Fitting a nanobody to an actinomycete ferredoxin

How can a binder grip a surface that mixes acidic side chains with exposed hydrophobic ones? This site on an actinomycete ferredoxin is built mostly of loops, where charged groups and backbone need polar partners or water, while nonpolar patches invite close packing. Structures and binding effects here come from a prediction model, so they are plausible guesses and none has been measured.

The target: MARWSLEVDRDTCVGSGMCVSIAPDHFRLDAGTAEPVDGSVDPDDAVLEAAESCPMEAILVRDAAGERLAPEL

The starting nanobody: QVQLVESGGGSVQAGGSLRLSCAASGNVSSIAAFGWFRQAPGKEREGVAALKVRSGSTYYADSVKGRFTVSLDNAKNTVYLQMNSLKPEDTALYYCAARERPPRDRRSTRLGPLYWGQGTQVTVSA

Numbering runs sequentially along each chain, without an antibody scheme. Each mutant is compared with the template, the best design so far.

1. Problem: The binder's Thr109, in CDR3, rests against target Arg62 and hydrogen-bonds to it through its backbone. What does T109S do? Solution: Predicted binding is improved, and this mutant becomes the template. Ser109 keeps those contacts, adds hydrogen bonds to target Arg62 and the Gly66 backbone, and packs against Glu67 and Arg68. Losing the methyl group may let the hydroxyl settle closer.

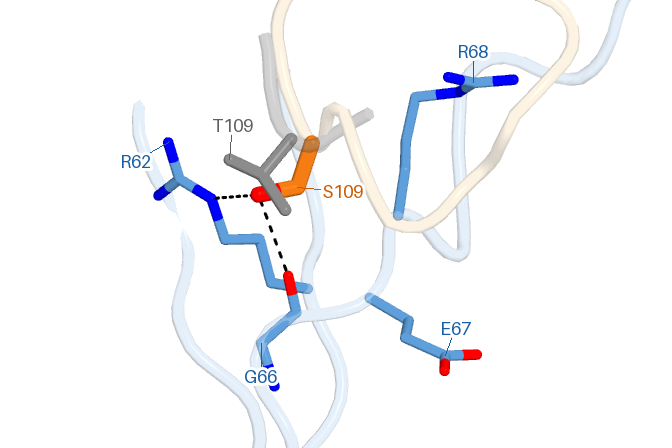
T109S beside target Arg62, Gly66, Glu67 and Arg68, with the old side chain gray, the new one orange and the target blue. Only one of the repeated predictions is pictured each time, with dashes for its possible hydrogen bonds; some don't hold up in repeat predictions, and the text doesn't count them.

2. Problem: The backbone of Pro103, in the binder's CDR3, hydrogen-bonds to target Arg68. How does P103A fare? Solution: It scores level with the template, which stays. Alanine makes the same backbone bond, suggesting that the proline ring is dispensable.

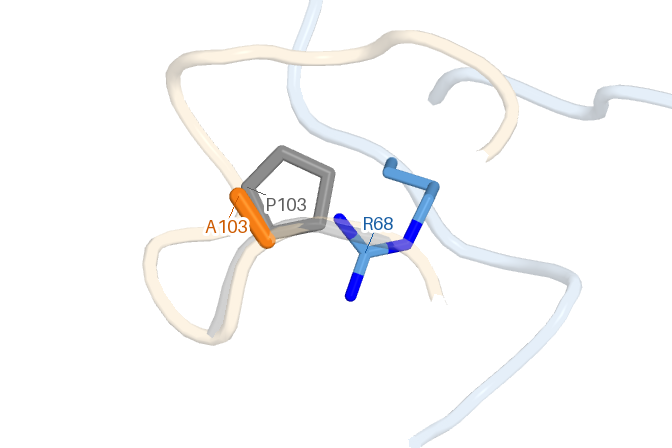
P103A beside target Arg68.

3. Problem: In CDR3, the binder's Leu111 lies against target Ala58, Leu60 and Pro71. What follows from L111K? Solution: The mutant is a poorer predicted binder and is dropped. Lysine still touches Ala58 and Leu60 and reaches target Asp9, but loses Pro71. A charged tip probably suits this nonpolar patch less well than leucine's branches.

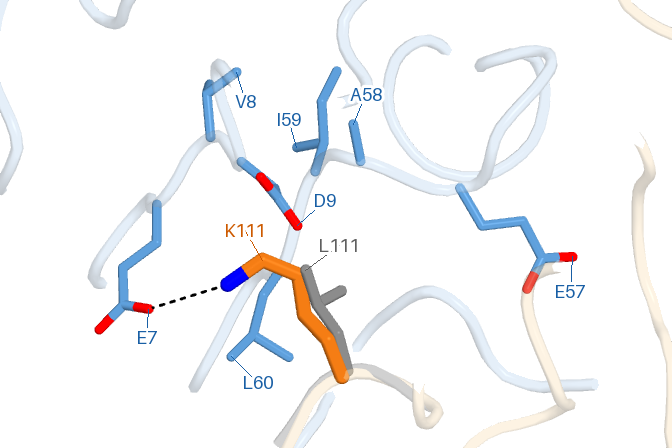
L111K near target Asp9, Ala58 and Leu60.

4. Problem: The binder's CDR3 residue Arg106 pairs backbone to backbone with target Arg68, bringing two positive side chains close. Does R106K matter? Solution: Predicted binding is unchanged, and the template stands. Lysine keeps the backbone pairing and forms a salt bridge with target Glu72. The shared backbone contact may matter more than which base sits here.

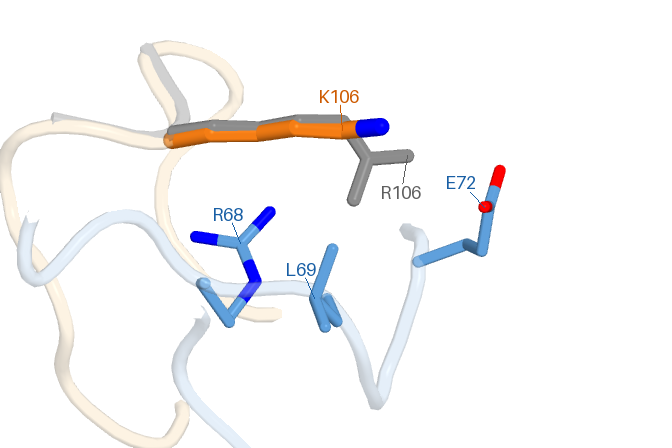
R106K with target Arg68, Leu69 and Glu72.

5. Problem: Lys52, in the binder's CDR2, hydrogen-bonds to the backbone of target Glu52 and Cys54 and packs against Pro55. What happens with K52Q? Solution: The mutant scores about the same and is not adopted. Glutamine only grazes these residues and target Glu57. The contacts do not explain why losing two hydrogen bonds has no evident cost.

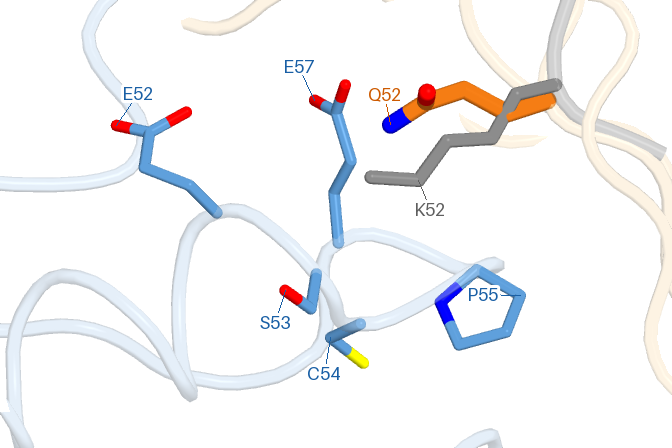
K52Q near target Glu52, Cys54, Pro55 and Glu57.

6. Problem: The binder's Ala97, at the base of CDR3, hardly reaches target Met56. What comes of A97K? Solution: Predicted binding holds steady, so alanine stays. Lysine hydrogen-bonds to the backbone of target Asp11, while binder Phe37 and Ala50 lose contact with target Met56 and Pro55, respectively. Gain and loss may cancel.

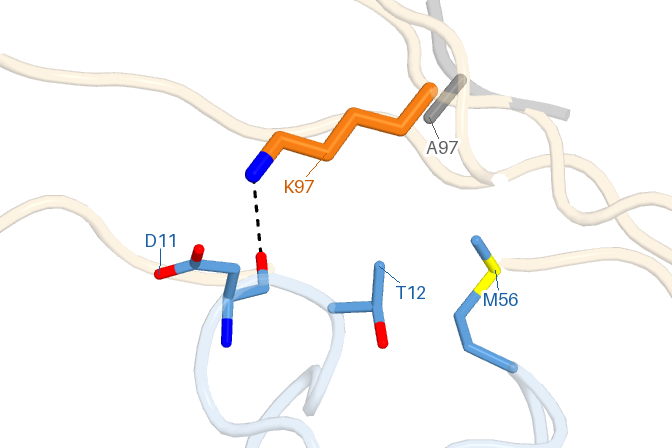
A97K with target Asp11, Thr12 and Met56.

7. Problem: Ala32, in the binder's CDR1, just brushes target Glu57. How does A32K compare? Solution: This is a better predicted binder and the new template. Lysine forms a salt bridge with Glu57, hydrogen-bonds to the backbone of target Glu72 and packs against Leu73. Its length and charge appear to engage an acidic edge that alanine leaves unused.

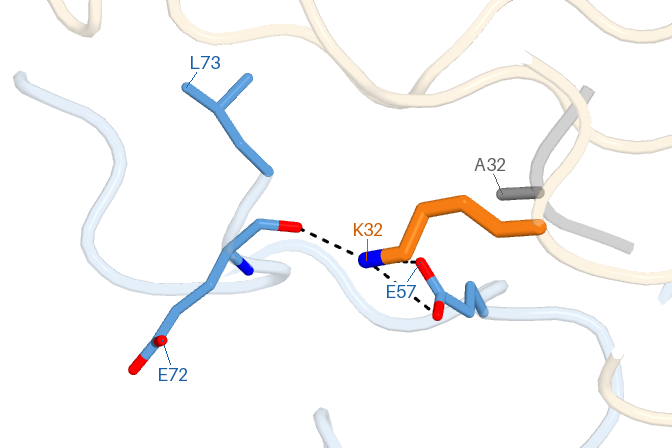
A32K with target Glu57, Glu72 and Leu73.

8. Problem: The binder's Leu114, in CDR3, sits against target Thr12. What is the effect of its isomer, in L114I? Solution: The mutant scores far above the template and replaces it. Isoleucine also packs against Thr12, and binder Arg45 gains a hydrogen bond to the backbone of target Asp11. Branching nearer the backbone may seat the loop better, though the contacts hardly account for so large a gain.

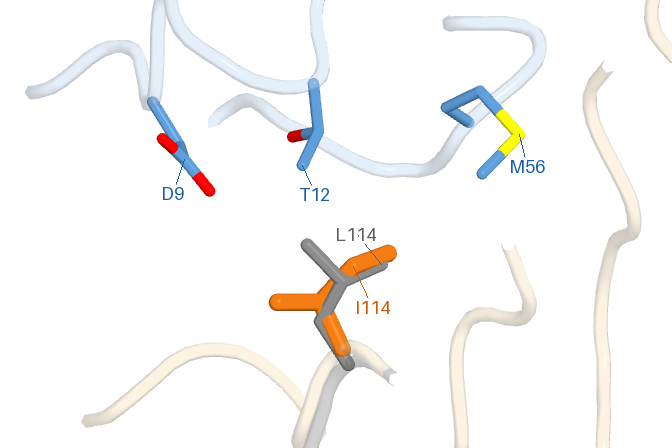
L114I near target Asp9, Thr12 and Met56.

9. Problem: The binder's Lys52 still bonds to the backbone of target Glu52 and Cys54, beside Pro55. What does K52V bring? Solution: Predicted binding is sharply reduced, and lysine stays. Valine touches Pro55 but makes neither bond. Glutamine also lost those bonds without harm, so the likelier trouble is a nonpolar group beside polar backbone.

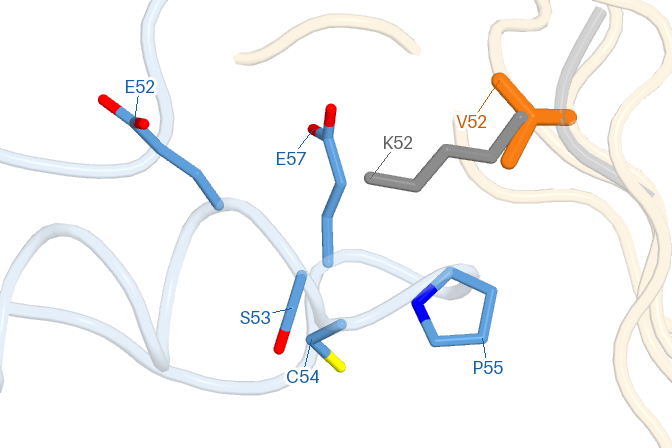
K52V near target Glu52, Cys54 and Pro55.

10. Problem: In CDR2, the binder's Tyr59 covers target Val14, Ser16 and Pro55. How does Y59G turn out? Solution: It scores below the template and is set aside. Glycine scarcely meets those residues, and binder Lys52 loses its bond to target Cys54. The ring probably provides useful packing and supports its neighbor.

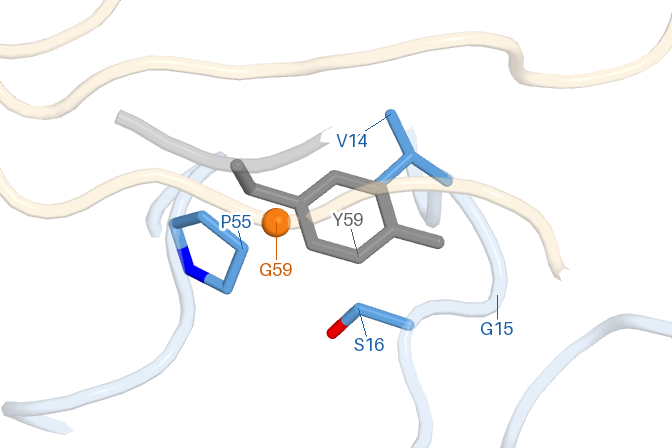
Y59G with target Val14, Gly15, Ser16 and Pro55.

11. Problem: Arg101, in the binder's CDR3, makes glancing contact with target Leu73. Does R101V make a difference? Solution: The predictions are much alike, and the template is retained. Valine has no lasting contact with the target, so this position seems peripheral.

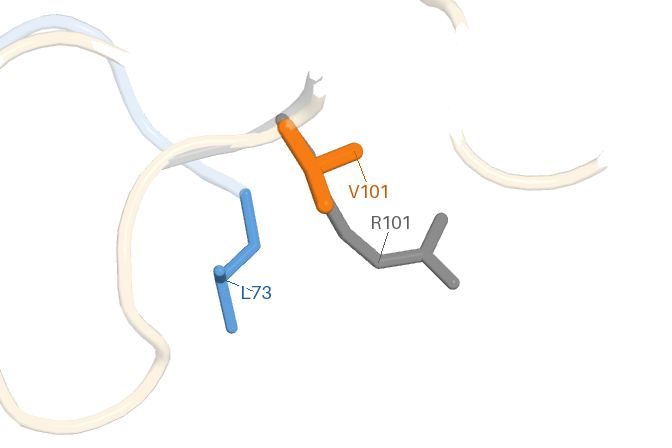
R101V near target Leu73.

12. Problem: The binder's Leu111 packs against target Ala58, Leu60 and Pro71, with acidic residues nearby. What about L111R? Solution: The mutant is a much poorer predicted binder, so leucine remains. Arginine gains a salt bridge with target Glu7 but loses Pro71, and binder Ser109 stops packing against target Glu67 and Arg68. As with lysine, a long charged chain seems to fit this patch badly, even with an acid in reach.

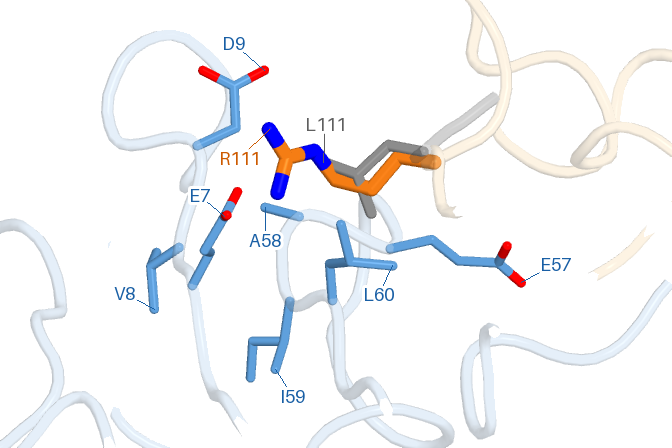
L111R among target Glu7, Asp9, Ala58 and Leu60.

13. Problem: The binder's CDR3 residue Arg99 forms a salt bridge with target Asp9, hydrogen-bonds to Thr12 and the Met56 backbone, and packs against Met56. Where does R99Y lead? Solution: It scores far below the template and is discarded. The model cannot place this mutant reliably, so its contacts are unknown. Presumably tyrosine cannot replace arginine's charge and several hydrogen-bond donors.

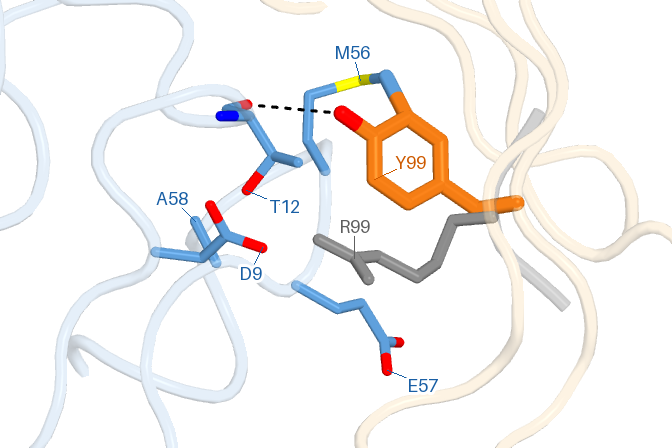
R99Y with target Asp9, Thr12 and Met56.

14. Problem: Ala33, in the binder's CDR1, touches target Met56. What results from A33Y? Solution: Predicted binding is greatly reduced, and alanine is kept. Tyrosine contacts target Pro55, Met56 and Glu57, but binder Lys52 loses its bond to target Glu52, and binder Arg45 its bond to target Asp11. The ring may be too bulky, displacing contacts elsewhere.

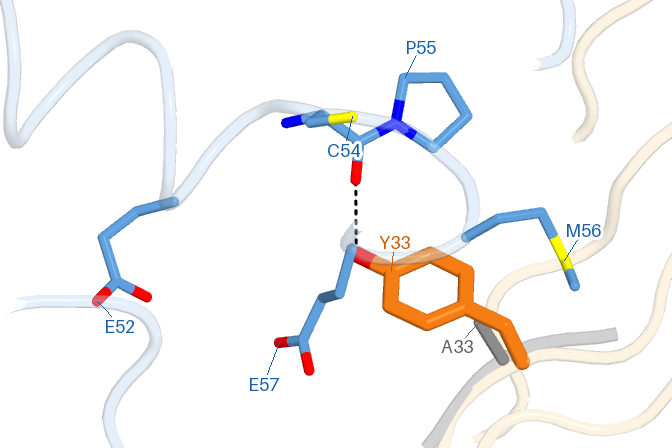
A33Y near target Pro55, Met56 and Glu57.

15. Problem: The binder's Lys52 lies along target Pro55 and bonds to the Glu52 and Cys54 backbone. How does K52L perform? Solution: This mutant scores well below the template, a large drop, and is not kept. Like valine, leucine retains only the Pro55 contact. With glutamine tolerated on an earlier template, the pattern suggests that polarity matters here more than charge.

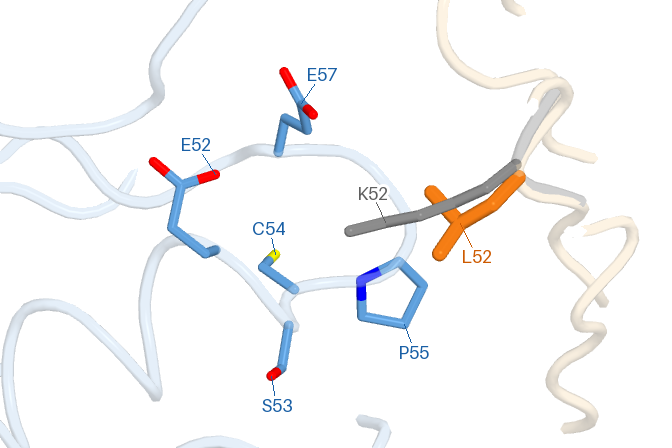
K52L near target Glu52, Cys54 and Pro55.

16. Problem: The methyl group of the binder's Ala50, in CDR2, meets target Pro55 and Met56. What does A50G do? Solution: Predicted binding falls steeply, and the template stands. Glycine loses both contacts and only skims target Val14. Removing the methyl probably leaves a gap and may loosen the strand.

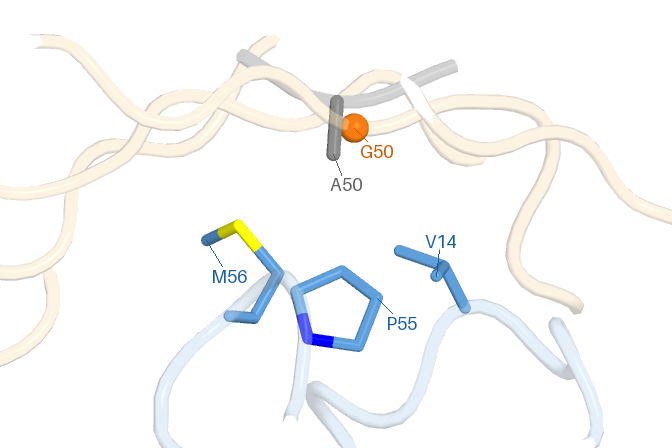
A50G with target Val14, Pro55 and Met56.

The best design carries T109S, A32K and L114I. It is a far better predicted binder than the start, with a confidently modelled interface.

Its sequence: QVQLVESGGGSVQAGGSLRLSCAASGNVSSIKAFGWFRQAPGKEREGVAALKVRSGSTYYADSVKGRFTVSLDNAKNTVYLQMNSLKPEDTALYYCAARERPPRDRRSSRLGPIYWGQGTQVTVSA

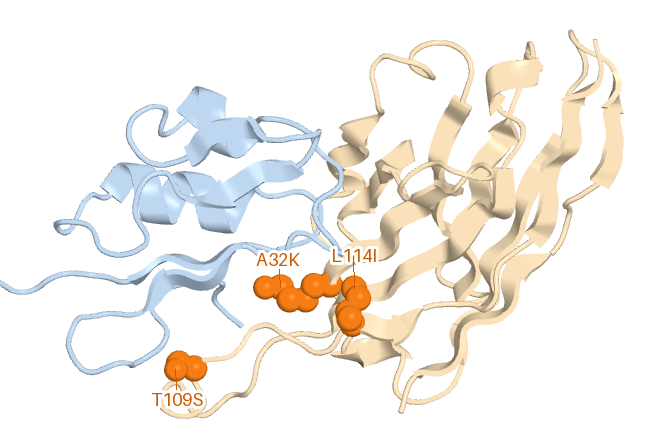
The final complex, with the target pale blue, the binder pale orange and the changed side chains as orange spheres.

What, then, does this target want? Around its Pro55 and Met56, the predictions favor close packing from the binder's small Ala33 and Ala50 and its broad Tyr59. They favor Leu111 on the target's Ala58, Leu60 and Pro71, and Ile114 against target Thr12. Among polar contacts, they favor binder Arg99 at target Asp9, Lys32 at target Glu57, a small hydroxyl at binder position 109 near target Arg62, and a polar side chain at binder position 52. Binder positions 97, 101, 103 and 106 tolerate the changes tried.

The predictions argue against bulk at binder position 33, glycine at 50 or 59, nonpolar side chains at 52, tyrosine at 99 and positive charge at 111. Although the target is acidic, added positive charge is favored only where it reaches a partner without disturbing the packing.